Scientist: A tryptophan sits in a loop just past a strand of our target, a bacterial acyl-CoA thioesterase, and an 87-residue minibinder lies along that strand.

The target sequence is MPTSSTTTVRVRYAETDQAGMAHHSAFLPWFEVGRVELLRALGKPYQEFEAEGVHFPVREAFCRYWMPARFDDELLITTTIEEVGGASTRFGYRITRASDATLLAEGHTQHACVDNQGKIKRLPPEMKQLLRHES

The starting binder is MKRTITIDGVPVNITFGRNDNGNPKMVARIFFDGEERAVLIMEKEPYSMEVTIIDPPGSLDFNAILAWISRHLDEFLRVFEEYIAAS

Predicted structure:
Amino acid sequence: MPTSSTTTVRVRYAETDQAGMAHHSAFLPWFEVGRVELLRALGKPYQEFEAEGVHFPVREAFCRYWMPARFDDELLITTTIEEVGGASTRFGYRITRASDATLLAEGHTQHACVDNQGKIKRLPPEMKQLLRHES
Amino acid sequence: MKRTITIDGVPVNITFGRNDNGNPKMVARIFFDGEERAVLIMEKEPYSMEVTIIDPPGSLDFNAILAWISRHLDEFLRVFEEYIAAS
């Protein structure tokens, strides 16, 4: 089973237009919430990777929008680690509305693994095992 | 169809066309300091966006580029919707 977790956010006024519909731009930050919380649930928050000199900048982001999110919707963000490469990782996302289970958006992000100077860095074996949820 | 525009002082080269299903597609090539640093692709039906960040080795500014694109995503959307409406 791929490593995944679900977290929630509530749509705020600052994220919506005049009609109360969430801006398309709000979805990338919601993806970020999902992957940050997934790493936390795995027991190694993003900050611990960074303390060990491992950073995961986004190289690609994709979002497909199926239905609008509206102010005060409770959103379920299900984030999955889809691939763990030698110096890269890929997260997948599904965003649903909690009240009616409607799929609002789905997508993915592709990340390079880099050191503190921004150079490609291979993931240490223990970090690869953690991200793959292996013992 | 091709256009060159400026968003927040940043040059953008845009190509409008259709995807493999015949639906509208926009490709925006975004230039920082004279270099192409990102490509944004928008498609309709279903609506989607894709960003690819083009970084030279040793650069750490990719988060800033993604953040800039996110801040202006609605403006890119408006440009795309105007093309769709005129097509």

Colleague: All the structures and binding outcomes here come from computation, and none is measured.

Scientist: The first round is I53->W/D55->G, on the binder strand that pairs with the target's. Both residues touch target R59, I53 with a backbone hydrogen bond and D55 with a salt bridge. Does this variant bind worse than the start?

Colleague: Yes, it is predicted to be worse, so the start remains the incumbent, our best design so far. W53 keeps the backbone bond, but G55 only grazes R59, and binder M49 loses some packing. Removing the side chain at 55 may contribute, though neither substitution is isolated.

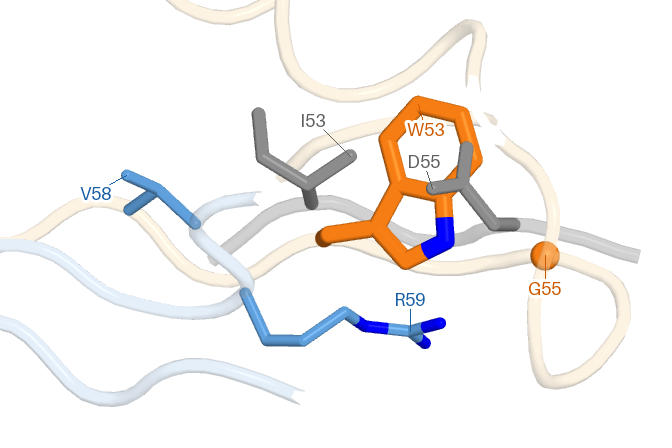
I53->W/D55->G near target V58 and R59, with old side chains gray, new ones orange and target residues blue. Each close-up shows one of several predicted models, with close polar atoms joined by dashes; the text goes by what most predictions agree on, which may be fewer bonds.

Scientist: Binder V51 shares a backbone hydrogen bond with target A61. Which direction does binding move with V51->D?

Colleague: Sharply downward in the prediction, with no reliable bound arrangement. Strand pairing probably shields this position from water, which a carboxylate tolerates poorly.

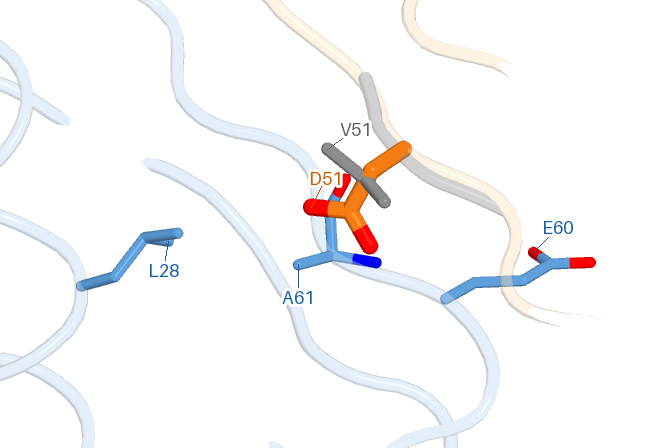
V51->D laid onto the earlier pose, near target L28, E60 and A61.

Scientist: Binder M49 touches target L28, C63 and Y65, and binder T52 touches target E60. Is M49->L/T52->H better, worse or the same?

Colleague: Better, as modelled, and it becomes the incumbent. L49 keeps the L28 contact and a backbone bond to C63, while H52 still meets E60. Binder E50 no longer sits close to that like charge, and binder F62 gains target H55, V114 and G118. Less repulsion and better packing may both help, but the credit can't be divided between the substitutions.

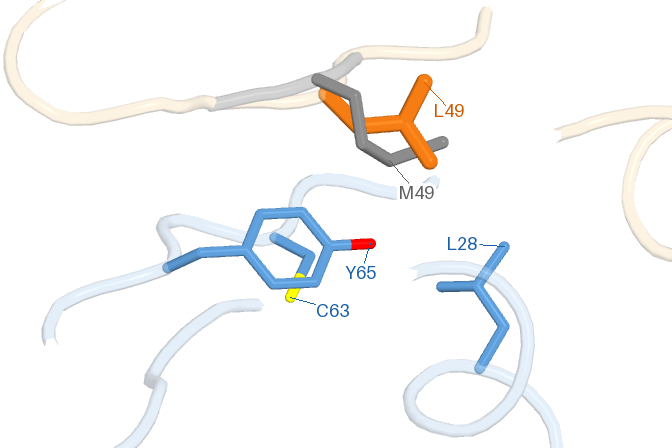
M49->L with target L28, C63 and Y65.

Scientist: L60, in a binder loop, touches target Q117, and L73, on the binder helix, rests against target H24 and S25. Is L60->P/L73->F expected to increase affinity?

Colleague: No, a large decrease is expected, and the binder has no convincing placement. Proline may distort the loop, or phenylalanine may crowd the helix contact.

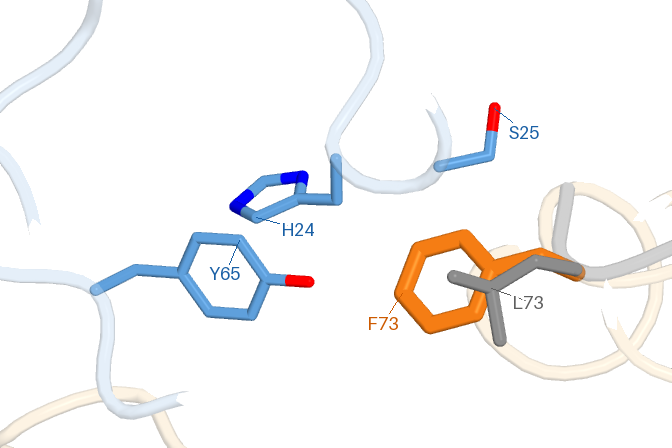
L73->F with target H24, S25 and Y65.

Scientist: Suppose the incumbent acquires L49->R, replacing the leucine against target L28. Where would binding move?

Colleague: Far downward, the model suggests, with no dependable pose. Arginine probably forces a long, charged side chain into a spot suited to hydrocarbon.

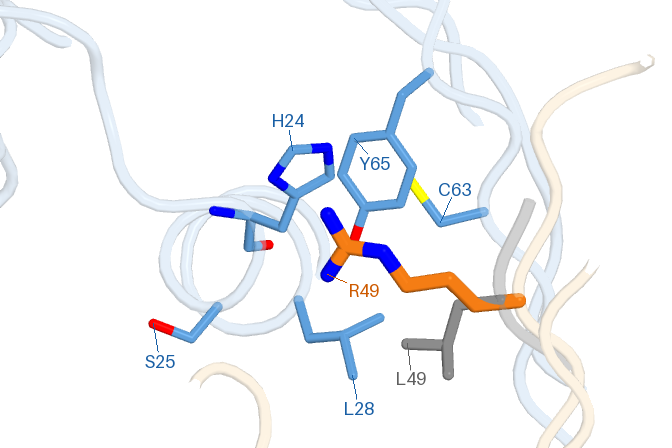
L49->R laid onto the earlier pose, near target H24, L28, C63 and Y65.

Scientist: L73->K replaces the leucine lying on target H24 and S25. Is that worse than the incumbent?

Colleague: Yes, predicted binding is much worse. Lysine retains only H24, and the binder shifts, losing packing at its own I53 and F62. The leucine seems to help seat the whole binder.

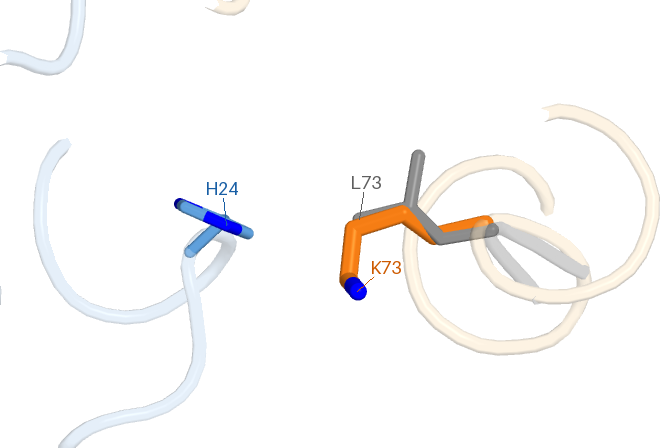
L73->K beside target H24, with the old binder laid onto the new pose.

Scientist: Binder F62 touches target H55, P57, V114 and G118, and L73 still meets target H24 and S25. Which way does binding go with F62->Y/L73->F?

Colleague: Steeply downward, by prediction. Y62 touches target P57 and R59, and F73 keeps leucine's partners. However, binder N63 loses its hydrogen bond to target V58, and binder L77 leaves H24. Both variants carrying F73 fare badly, which suggests the ring is too bulky without proving it.

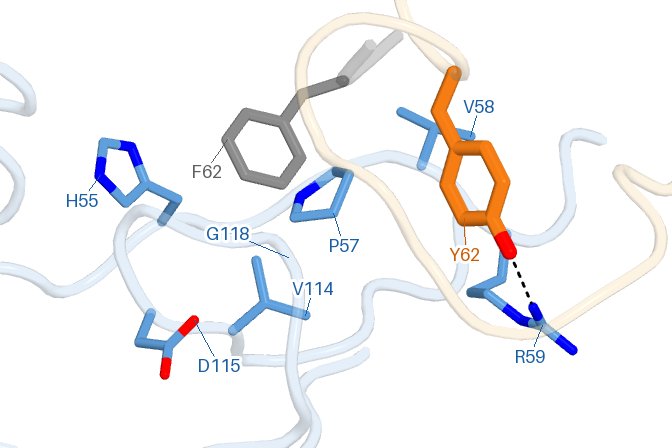
F62->Y with target H55, P57, R59, V114 and G118.

Scientist: V51->K puts a positive charge on the residue paired with target A61. Better, worse or the same?

Colleague: Far worse in the model, which finds no trustworthy pose. Since both charges fail, the likely problem is burying any charge here.

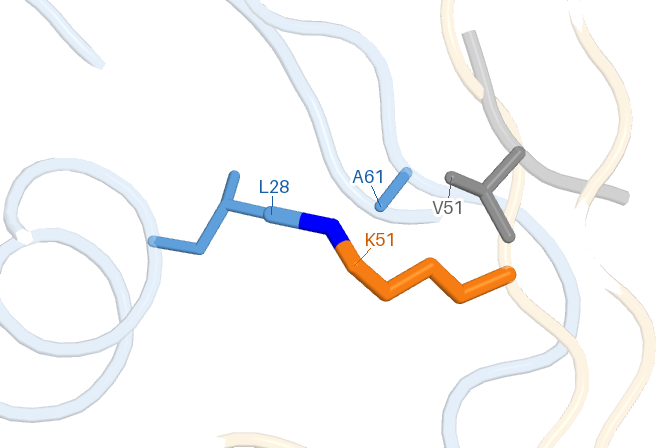
V51->K with target L28 and A61.

Scientist: F62->A removes the binder ring that meets target H55, P57, V114 and G118. Should we expect higher affinity?

Colleague: Yes, an increase is expected, and this becomes the incumbent. Alanine only brushes target P57 and V58, but binder L60 now reaches target G118, and binder L66 reaches target A61. Perhaps the smaller residue lets its neighbours settle closer.

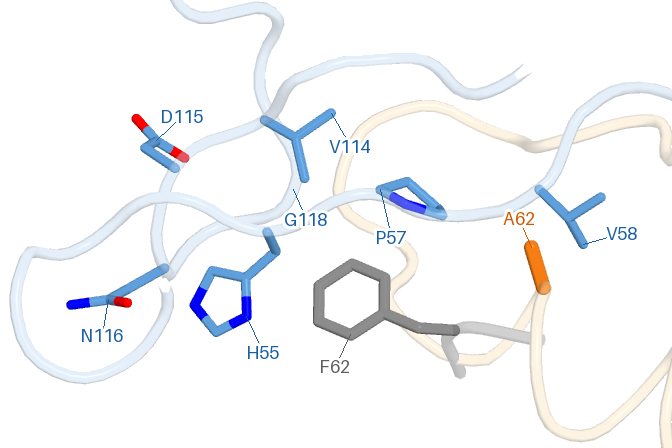
F62->A with target H55, P57, V58, V114 and G118.

Scientist: Binder L66 now lies against target V58 and A61. If the incumbent takes on L66->F, where would binding go?

Colleague: Probably nowhere; the prediction stays flat, so leucine stays. The ring keeps both partners and adds target L28, while binder E50 loses target F62. There is apparently room for bulk, but no reward.

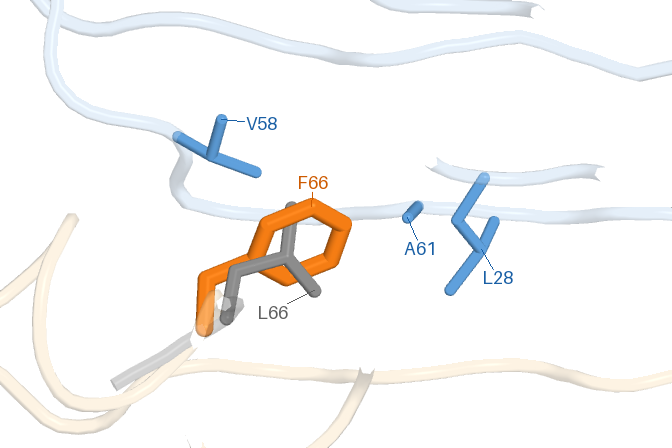
L66->F with target L28, V58 and A61.

Scientist: Binder I53 touches target V58 and R59 and bonds to the latter's backbone. Is I53->V worse than the incumbent?

Colleague: No, it is computed to be equivalent, and isn't kept. Valine gives up V58 but preserves both interactions with R59, so isoleucine's extra carbon seems dispensable.

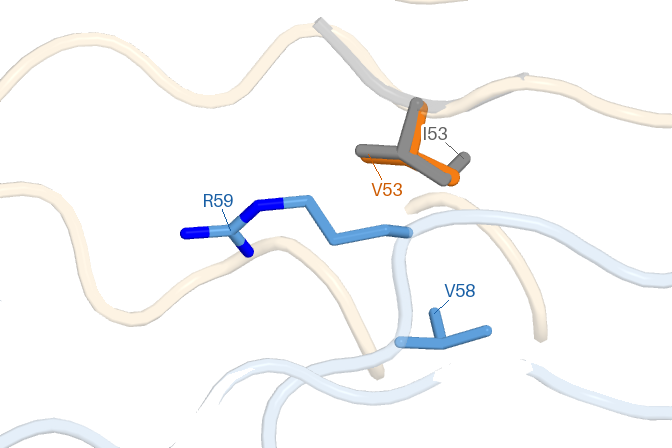
I53->V with target V58 and R59.

Scientist: Binder E50 leans on target F62, and binder N63 hydrogen-bonds to the backbone of target V58. Which direction does binding take with E50->R/N63->D?

Colleague: A long way down, as modelled. The pose shifts: R50 still touches target F62, but D63 moves to target V114 and G118, and binder P46 and Y47 lose packing. The altered charges may favor a poorer placement, though this round can't separate their effects.

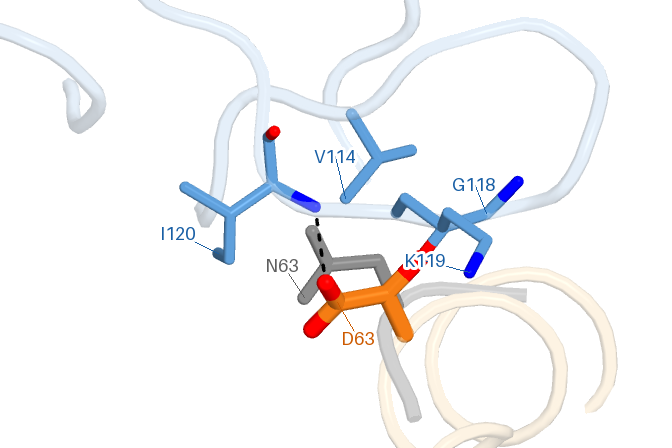
N63->D near target V114 and G118, with the old binder laid onto the new pose.

Scientist: Binder S48 contacts target F62 and R64, and binder L77 contacts target H24. Is S48->A/L77->M better, worse or the same?

Colleague: The same, by prediction, so the incumbent stands. Both replacements keep those partners, suggesting that neither serine's hydroxyl nor leucine's branching is essential.

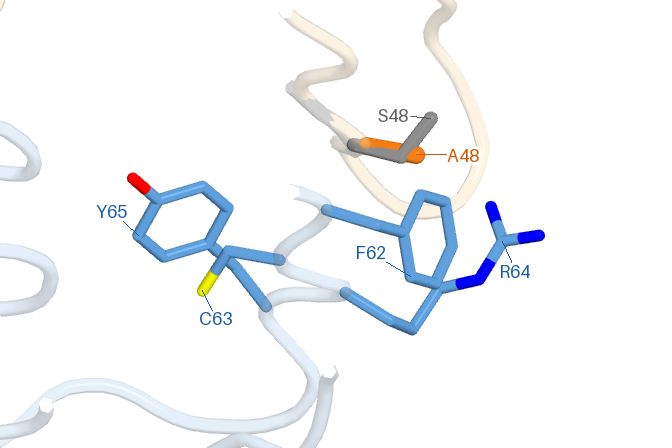
S48->A with target F62, C63, R64 and Y65.

Scientist: Is N63->D alone, at that bond to target V58, expected to raise affinity?

Colleague: No, no real change is expected, and asparagine stays. Aspartate keeps the hydrogen bond, although binder Y47 loses target H24. This substitution alone therefore doesn't account for the pair's steep drop.

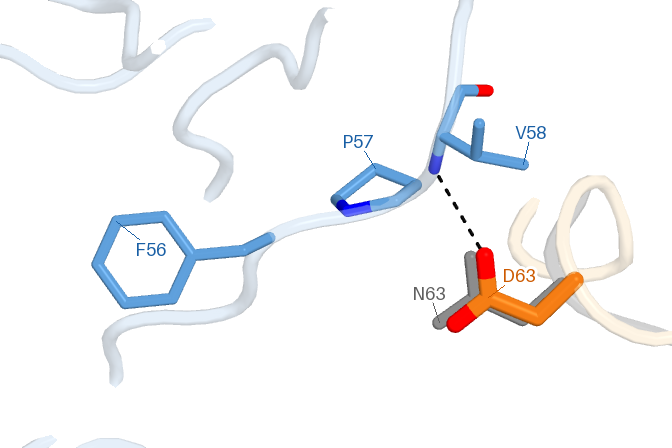
N63->D with target F56, P57 and V58.

Scientist: Imagine the incumbent with I53->V/L60->D, where I53 touches target V58 and R59 and L60 touches target G118. Which way would binding move?

Colleague: Downward, the prediction says. D60 makes no stable contact with the target, and binder D55 loses its salt bridge to R59. Since I53->V is neutral alone, the likely cause is trading the loop's nonpolar contact for a charge.

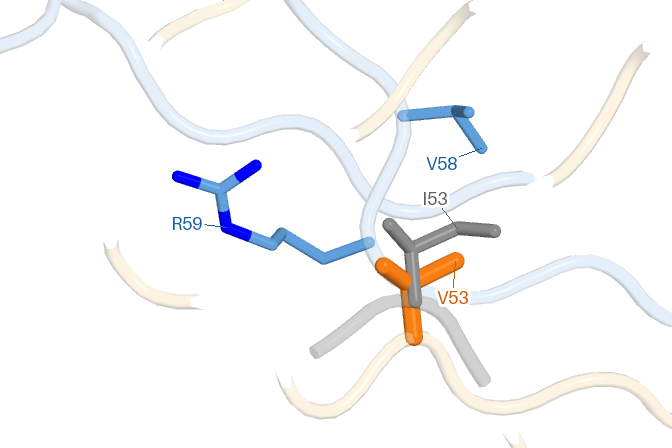
I53->V with target V58 and R59.

Scientist: D55->F replaces the aspartate that touches target R59 and forms that salt bridge. Does it bind worse than the incumbent?

Colleague: No, it is predicted to bind better, and it takes over. F55 lies against target V58 and R59 and makes a backbone hydrogen bond with R59. The strand pairing slides by two residues, so binder L49 now bonds to target Y65. Binder S48 reaches the loop tryptophan, target W66, as binder P46 leaves it. Phenylalanine suits strands better than aspartate does, and that, with the new packing, may outweigh the lost salt bridge.

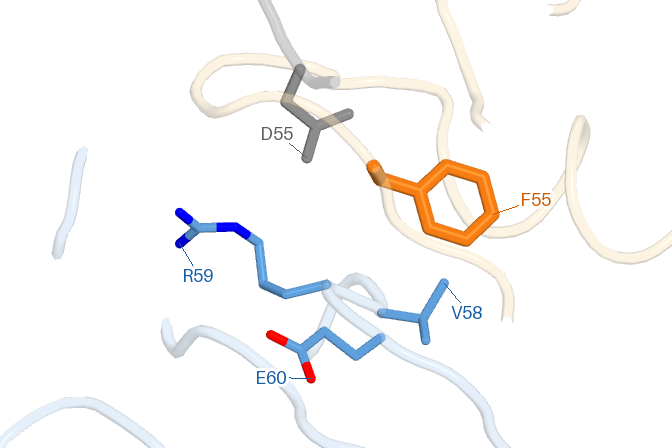
D55->F near target V58, R59 and E60, with the old binder laid onto the new pose.

Scientist: Binder E50 now touches target F62 and forms a salt bridge with target R64. Is E50->R better, worse or the same?

Colleague: About the same in the model, so glutamate stays. R50 keeps both contacts despite facing a like charge. Binder E45 gains a salt bridge to R64 and binder S48 a hydrogen bond, which may compensate.

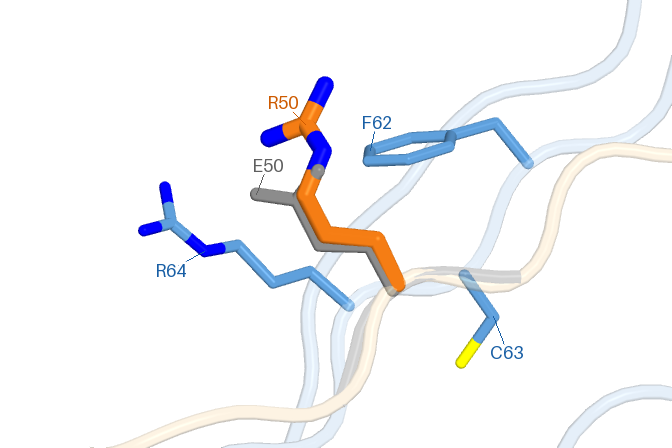
E50->R with target F62, C63 and R64.

Scientist: Which design ranks highest overall?

Colleague: The one carrying M49->L/T52->H/D55->F/F62->A, which has a confidently modelled interface and is predicted to bind far better than the start.

Its sequence is MKRTITIDGVPVNITFGRNDNGNPKMVARIFFDGEERAVLIMEKEPYSLEVHIIFPPGSLDANAILAWISRHLDEFLRVFEEYIAAS

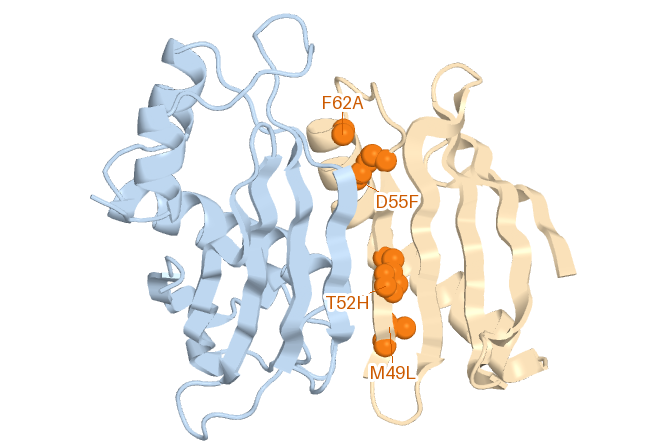
The final complex, with the target pale blue, the binder pale orange and side chains that differ from the start as orange spheres.

Scientist: So what does this target want from a binder?

Colleague: The predictions favor a paired strand, with binder L49, V51, I53 and F55 making backbone bonds to target Y65, C63, A61 and R59, respectively. Nonpolar side chains suit these positions, with an aromatic ring at 55. Charges at 49 or 51 look very costly, though that evidence comes from before the strand slides. Position 50 accepts either charge in the final pairing.

Beyond the strand, they favor leucine at binder 60 against target G118, a small residue at 62, and a hydrogen-bonding one at 63 for the backbone of target V58. Nonpolar residues at binder 66, 73 and 77 cover target V58 and H24, while binder D74 hydrogen-bonds to target H24 and S25. The predictions argue against lysine at 73 and, less certainly, against a ring there or aspartate at 60.